Nanobody design against an ASCH domain-containing protein

The target is an ASCH domain-containing protein from a Candidatus Aenigmatarchaeota archaeon, and the sequence may cover just one domain. Its site spans strands, helices and loops, mixing nonpolar and charged side chains.

Target: MRRLFLKQKYLNYILEGKKTLEGRVGYDNIRRFKIGDYVYLNGKYKAQIVGIRKYSTFAEALSEENYKLLIPDANSIKEAIEVYNNLYPLWKQKNFGVYIFEIKYPV

Starting nanobody: QVQLVESGGGLVQAGGSLRLSCAASGSISSNGDWGWYRQAPGKQRELVATITAIRYANYADSVKGRFTISRDNAKNTVYLQMNSLKPEDTAVYYCRHRDSDSFPGKSYWGQGTQVTVSS

Predicted starting complex, target first:
Amino acid sequence: MRRLFLKQKYLNYILEGKKTLEGRVGYDNIRRFKIGDYVYLNGKYKAQIVGIRKYSTFAEALSEENYKLLIPDANSIKEAIEVYNNLYPLWKQKNFGVYIFEIKYPV
Amino acid sequence: QVQLVESGGGLVQAGGSLRLSCAASGSISSNGDWGWYRQAPGKQRELVATITAIRYANYADSVKGRFTISRDNAKNTVYLQMNSLKPEDTAVYYCRHRDSDSFPGKSYWGQGTQVTVSS
Repeated sequence: MRRLFLKQKYLNYILEGKKTLEGRVGYDNIRRFKIGDYVYLNGKYKAQIVGIRKYSTFAEALSEENYKLLIPDANSIKEAIEVYNNLYPLWKQKNFGVYIFEIKYPV
Repeated sequence: QVQLVESGGGLVQAGGSLRLSCAASGSISSNGDWGWYRQAPGKQRELVATITAIRYANYADSVKGRFTISRDNAKNTVYLQMNSLKPEDTAVYYCRHRDSDSFPGKSYWGQGTQVTVSS
């Protein structure tokens, strides 16, 4: 059983249909996900990874993706980039890569 | 080297249908996403539809229920079935493929095909 853990605020956005994208750096556990995998969000809510896109940085990813689907409460793309840069220093982004998962919920 | 070639555009009366195709020359990832975008004169390019490798599709609100995106991985081809066409659908339509096998993912664009919907 694959699991993906999110802060409760962002989980709630997925459950409400406001968030359909999840961004991570490509640590080993993140690199193992494949398109079509089912995952349990916070161990409880069954969802499906329906797309995976790879970028060098979150700045690049957010220039290509709808940032509102990643961080619905961000008021600009700059604010969304800052959220991720505070979570993941640029060197981690460049060394591990940025993975954008497209999430289908409910399944 | 990969080239994307759109076809199926043309002139059609309102209420009519067209089917766009976009085929890749060369090797592309079967795990990549396909998309259709359009650009009307004087407007910014907009997303029309996307489809992932497991055939999960998304549509712009303006085309939901009228357009259907599909893909044939064996032919490295994406399609856009456009029904109940309206004059506001007039645009150049571009296909896009976003590769998920390389890092970072590569993005390819077609050169576009004109769709004109007359009253």

All structures are predicted, and the binding outcomes are computed from them rather than measured. Numbering is sequential along each chain, not by an antibody scheme. Residues belong to the nanobody unless marked as the target's.

Q: Asn58 in CDR2 hydrogen-bonds to target Glu102, and Phe103 in CDR3 rests against target Lys54, Tyr55 and Gly97. What do Asn58Asp and Phe103Ala do together?

A: Predicted affinity is far lower, and the nanobody cannot be placed reliably. Repulsion from target Glu102, loss of the ring, or both may be responsible.

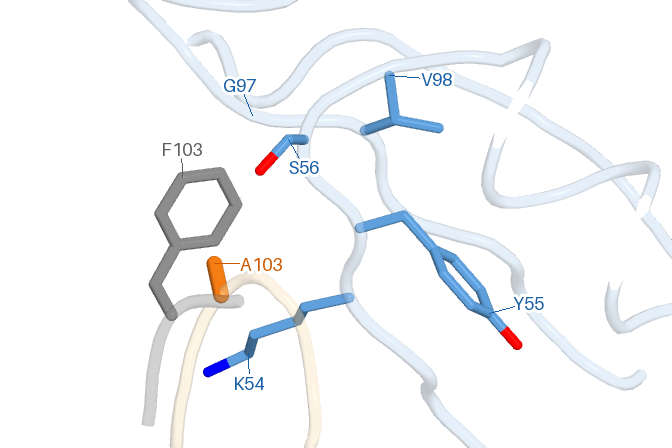
Phe103Ala near target Lys54, Tyr55 and Gly97, with the old side chain gray, the new one orange and target residues blue. These views use one predicted model apiece and draw its polar contacts as dashes; a bond that most other predictions lack is treated as absent in the text.

Q: Asp33 in CDR1 forms a salt bridge with target Arg53. Arg98 in CDR3 lies against that same arginine, hydrogen-bonds to target Tyr55 and pairs with target Glu65. How does Asp33Ser with Arg98Asp fare?

A: It ranks far lower, with no dependable binding geometry. Removing both charge pairings is a plausible cause.

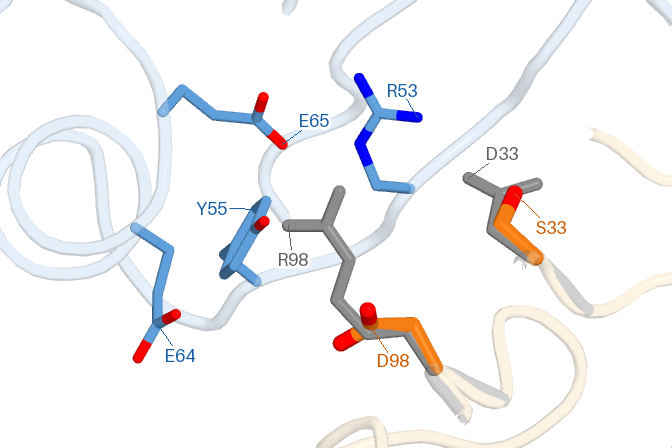
Asp33Ser and Arg98Asp overlaid on the earlier pose, near target Arg53, Tyr55 and Glu65.

Q: Pro104 in CDR3 sits against target Tyr55. What follows from Pro104Ser?

A: The modelled interaction gets weaker. Serine only grazes the target, and the backbones of Ser100 and Gly105 lose their hydrogen bonds to target Lys54. A ring here may help seat the loop.

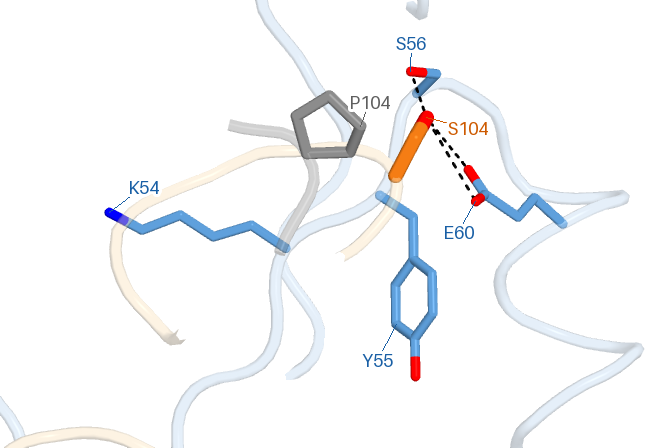
Pro104Ser beside target Lys54, Tyr55, Ser56 and Glu60.

Q: Ala53 in CDR2 just reaches target Ile35. How does Ala53Met compare?

A: It is predicted to be highly damaging. Methionine makes fuller contact with that isoleucine while Thr52 loses target Gly51, which hardly explains so large a drop.

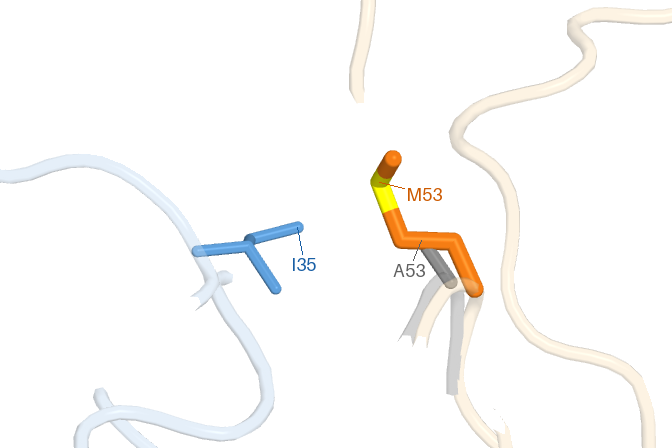
Ala53Met beside target Ile35.

Q: Phe103 contacts target Lys54, Tyr55 and Gly97, and Pro104 shares that tyrosine. What about Phe103Val with Pro104Leu?

A: This mutant ranks far below the current lead, and its placement is uncertain. Branched side chains may fit less well than the rings, though the two effects cannot be separated.

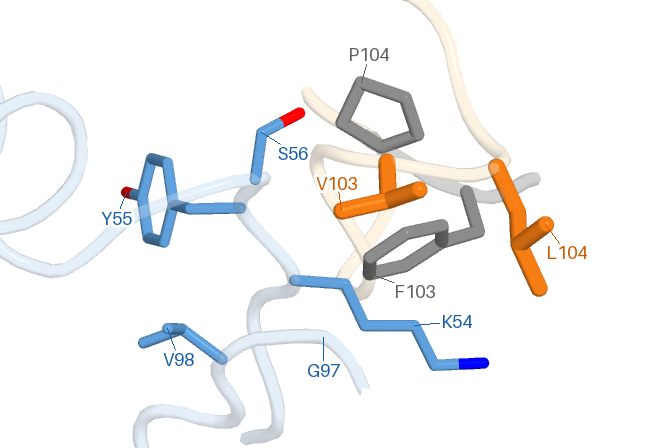
Phe103Val and Pro104Leu overlaid on the earlier pose, near target Lys54, Tyr55 and Gly97.

Q: Asp33 pairs with target Arg53, while Phe103 meets target Lys54, Tyr55 and Gly97. What happens with Asp33Tyr and Phe103Tyr?

A: Predicted affinity is much lower. Tyr33 touches target Arg53 without a salt bridge, Tyr103 loses target Tyr55, and Arg98 rearranges its contacts. The missing negative charge may contribute.

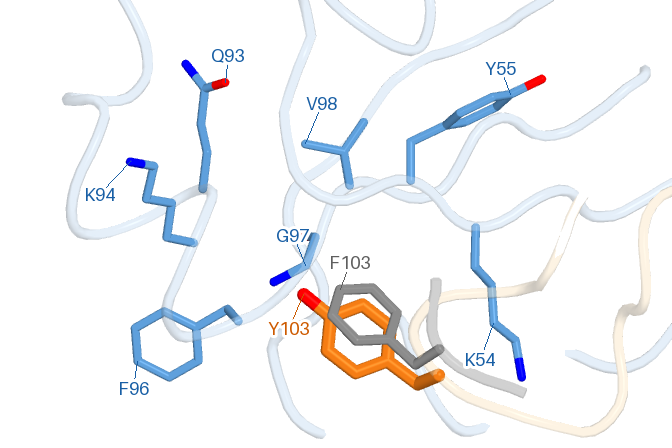
Phe103Tyr near target Lys54, Tyr55 and Gly97.

Q: Tyr56 in CDR2 lies across target Val50, Glu102 and Lys104, and Phe103 across target Lys54, Tyr55 and Gly97. Where does Tyr56Leu with Phe103Met rank?

A: The pair is predicted to be neutral, and the starting design remains the current lead. Leu56 retains target Val50 and Lys104, while Met103 meets target Lys54, Gly97 and Tyr99. Sizeable nonpolar replacements seem adequate, despite some contacts lost elsewhere.

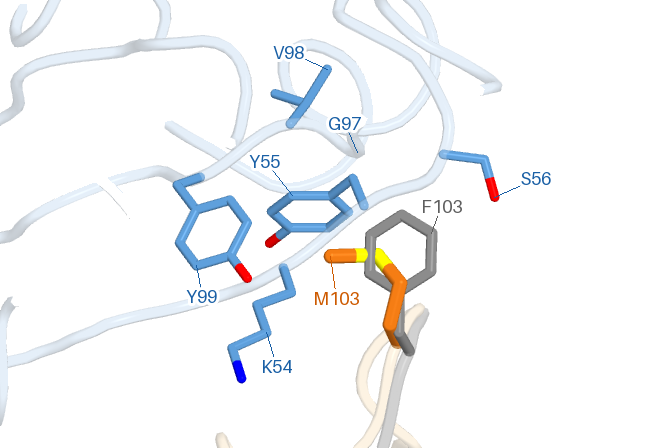
Phe103Met near target Lys54, Gly97 and Tyr99.

Q: Gly105 in CDR3 shares a backbone-to-backbone hydrogen bond with target Lys54. What does Gly105Tyr do?

A: It is predicted to be deleterious. Tyrosine leans on target Lys54 and Tyr55, but the backbone bond goes, as does Pro104's packing against target Tyr55. The added bulk probably shifts the loop.

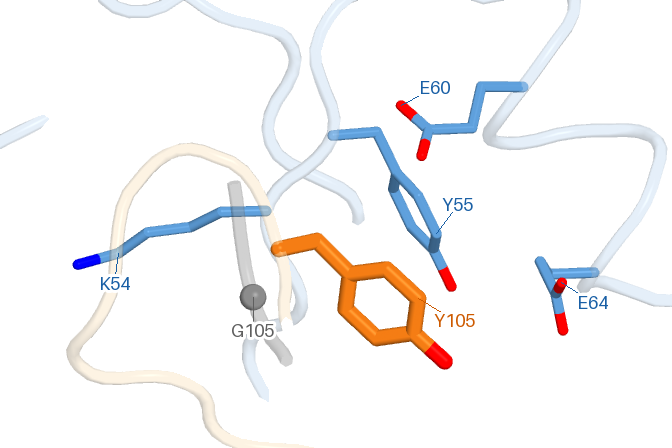
Gly105Tyr beside target Lys54 and Tyr55.

Q: Asp33 makes its salt bridge to target Arg53. How does Asp33Ile fare alone?

A: The modelled interaction gets much weaker. Isoleucine still touches the arginine, suggesting that nonpolar contact cannot replace the charge pairing.

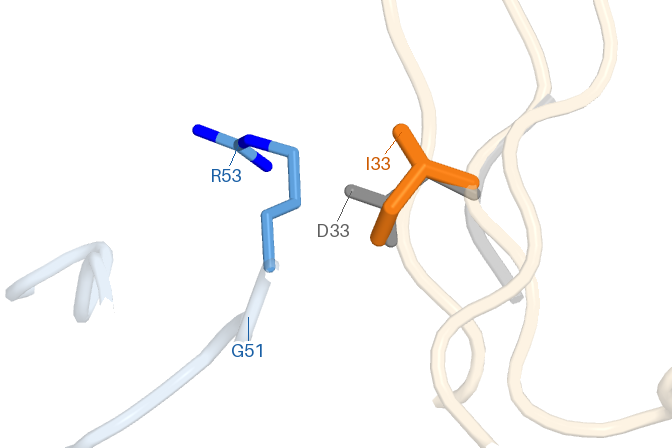
Asp33Ile near target Gly51 and Arg53.

Q: In CDR3, the Ser100 backbone hydrogen-bonds to target Lys54, which Ser102 brushes. What comes of Ser100Asn with Ser102Gly?

A: The pair is predicted to be beneficial, and this mutant becomes the current lead. Asn100 hydrogen-bonds to the backbone of target Ile52, while Gly102 remains in light contact. Arg98 trades its bond to target Tyr55 for one to the target Lys54 backbone, and its charge no longer crowds target Arg53. The new bonds and eased repulsion may help, but neither change can be credited alone.

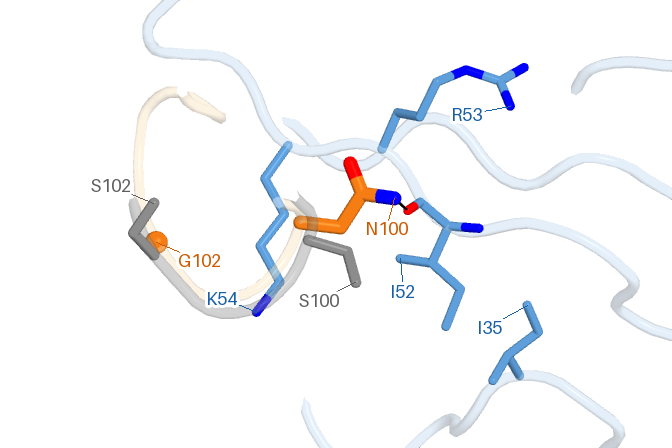
Ser100Asn and Ser102Gly near target Ile52, Arg53 and Lys54.

Q: Phe103 still contacts target Lys54, Tyr55 and Gly97, and Gly105 bonds to that lysine's backbone. What about Phe103Thr with Gly105Lys?

A: The mutant ranks far lower. Thr103 rests only on target Ser56, while Lys105 contacts target Lys54 and Tyr55 without the backbone-to-backbone bond. Either loss could unsettle the loop.

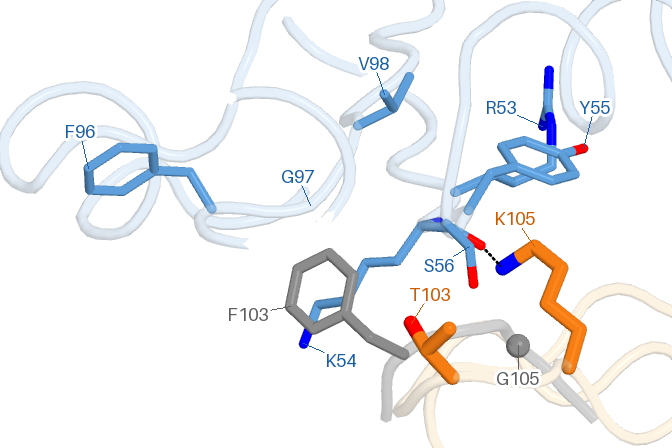
Phe103Thr and Gly105Lys near target Lys54, Tyr55 and Ser56.

Q: Tyr56 covers target Val50, Glu102 and Lys104. What is the effect of Tyr56Asp?

A: Predicted affinity is far lower. Aspartate gains a salt bridge to target Lys104 but sits close to the negative target Glu102. Repulsion and reduced nonpolar surface probably outweigh the new pairing.

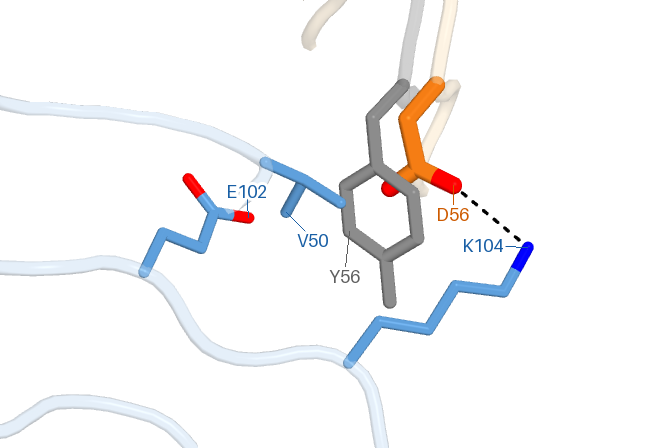
Tyr56Asp beside target Val50, Glu102 and Lys104.

Q: Asp33 pairs with target Arg53, and Pro104 now only skims target Lys54, Tyr55 and Ser56. How does Asp33Arg with Pro104Ala compare?

A: The combination is predicted to be severely damaging, and no trustworthy pose emerges. Arginine facing arginine is a likely problem, although losing proline may also matter.

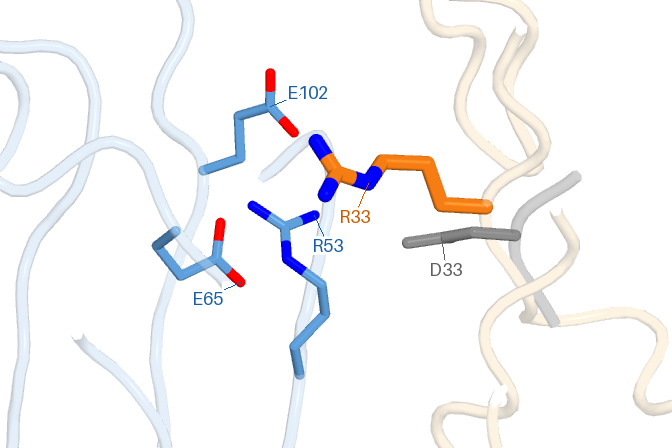
Asp33Arg near target Arg53, Glu65 and Glu102.

Q: Trp34 in CDR1 has no consistent target contact, and Gly102 grazes target Lys54. What do Trp34Tyr and Gly102Tyr bring?

A: This mutant ranks lower. The contacts are essentially unchanged and do not explain why.

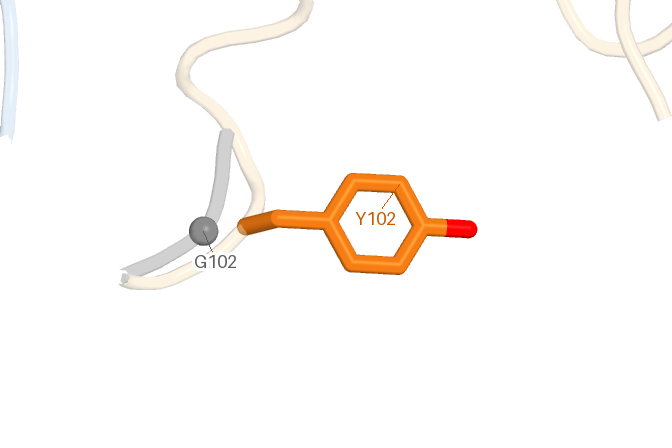
Gly102Tyr, with no target residue close enough to draw.

Q: Thr52 in CDR2 nestles against target Val50 and bonds to its backbone, while Gly105 bonds to the target Lys54 backbone. What follows from Thr52Asn with Gly105Ser?

A: The modelled interaction gets far weaker. Both hydrogen bonds survive and Ser105 adds another, but Asn52 loses the packing against target Val50. Arg98 and Asn100 also lose bonds to the target backbone, and Arg98's charge again approaches target Arg53. The cost may be spread across both loops.

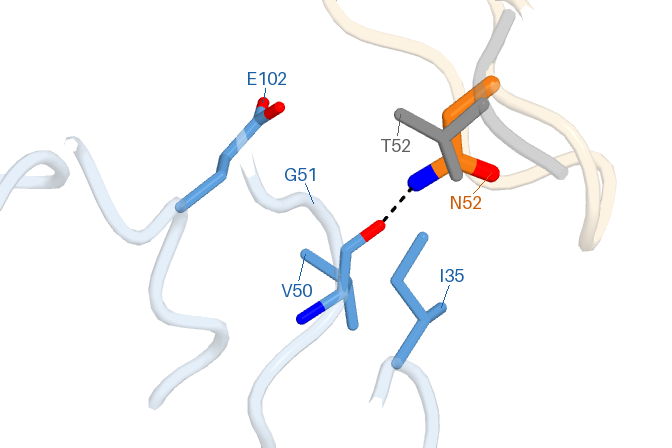
Thr52Asn near target Val50 and Gly51.

Q: Thr52 has both packing and a hydrogen bond with target Val50, whereas Lys106 in CDR3 has no lasting contact. How does Thr52Ser with Lys106Tyr fare?

A: Predicted affinity is lower. Ser52 keeps the bond but loses the packing, and Tyr106 finds no regular partner. Threonine's methyl group may matter, though this pair does not isolate it.

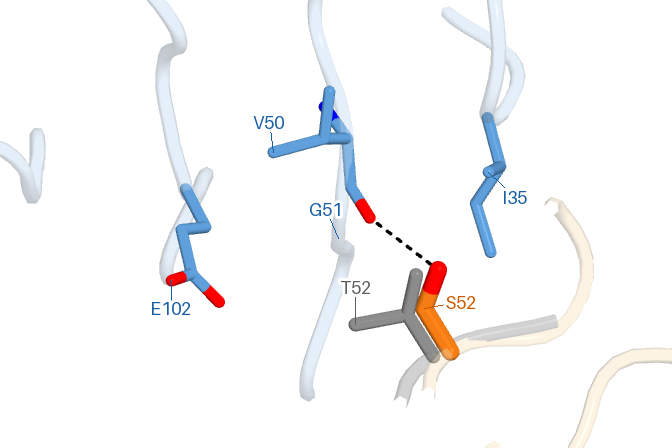
Thr52Ser near target Val50 and Gly51.

Q: Pro104 lightly touches target Lys54, Tyr55 and Ser56. What does Pro104Phe do?

A: It is predicted to be advantageous and joins Ser100Asn and Ser102Gly in the current lead. Phe104 lies against target Tyr55, Ser56, Lys94 and Gly97, and its backbone bonds to that tyrosine's backbone. Framework Tyr37 also engages target Glu64. Phe103 gives up target Lys54 and Gly97, and Gly105 loses its backbone bond, so the loop appears to resettle around a ring that covers more surface than proline could.

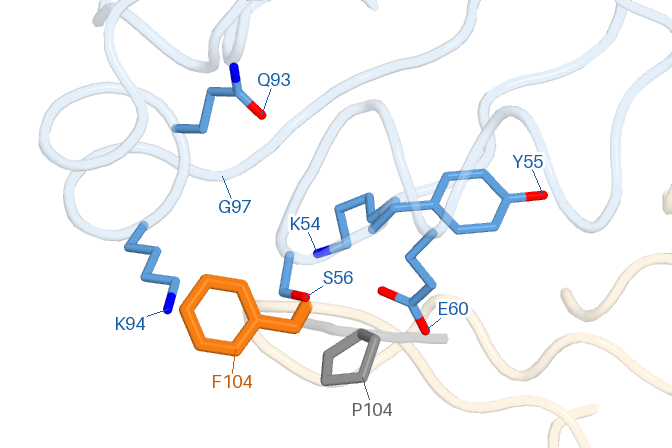
Pro104Phe among target Tyr55, Ser56, Lys94 and Gly97.

Q: Thr52 now touches target Val50 and Gly51, still bonding to the valine's backbone. What happens with Thr52Ile?

A: The mutant ranks far lower and cannot be positioned with confidence. Isoleucine is larger and lacks the hydroxyl, so it probably forfeits the bond and crowds the strand.

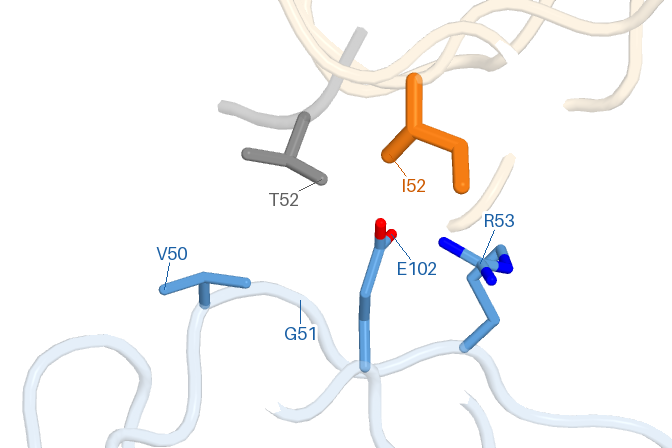
Thr52Ile near target Val50, Gly51 and Arg53.

Q: Ile54 in CDR2 contacts target Ile35 and Val50. Phe104 bonds to the target Tyr55 backbone and spans target Tyr55, Ser56, Lys94 and Gly97. What about Ile54Pro with Phe104Ala?

A: The pair is predicted to be strongly deleterious, leaving the pose unresolved. Proline may distort CDR2 and alanine removes the ring, so either could be responsible.

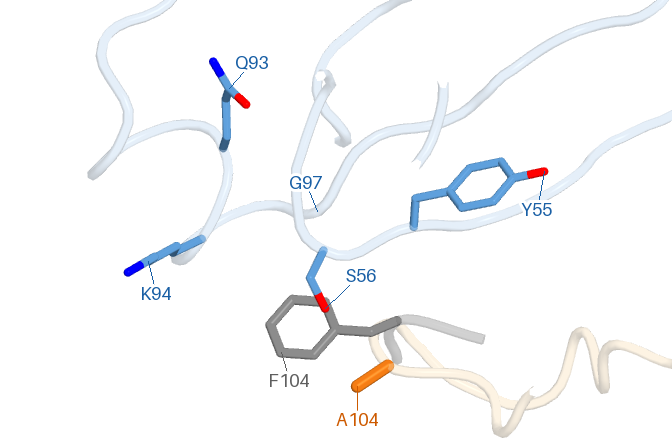
Phe104Ala near target Tyr55, Ser56, Lys94 and Gly97.

The best design overall carries Ser100Asn, Ser102Gly and Pro104Phe. Its predicted affinity is higher than that of the starting nanobody, and its interface is modelled with confidence.

Final nanobody: QVQLVESGGGLVQAGGSLRLSCAASGSISSNGDWGWYRQAPGKQRELVATITAIRYANYADSVKGRFTISRDNAKNTVYLQMNSLKPEDTAVYYCRHRDNDGFFGKSYWGQGTQVTVSS

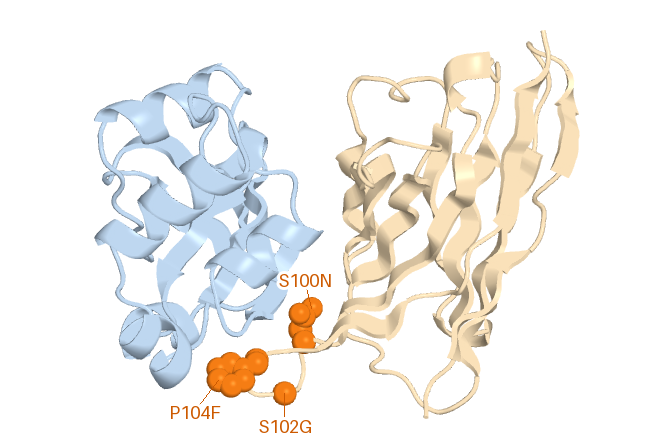
The final complex, with the target pale blue, the nanobody pale orange and side chains that differ from the start as orange spheres.

The predictions favor a binder that follows the target strand from Val50 to Tyr55, hydrogen-bonding to its backbone while covering nearby side chains. In CDR1, they favor Asp33 as a negative partner for target Arg53. In CDR2, Thr52 supplies both a hydroxyl and compact packing, position 53 does better as alanine than methionine, and Ile54 and Asn58 meet target Ile35 and Glu102 respectively. Position 56 appears to suit a large aromatic or nonpolar side chain.

In CDR3, the favored combination is Asn100 with Gly102, phenylalanine at 104 and glycine retained at 105. Arg96 and Arg98 supply positive partners for target Glu64, with Arg98 also reaching target Glu60. A large nonpolar residue seems suitable at 103, although that position never changes alone.

The predictions argue against removing the charge pairing at 33, placing acids beside target Glu102, replacing Thr52, adding bulk at 53 or 105, or putting a small side chain at 104.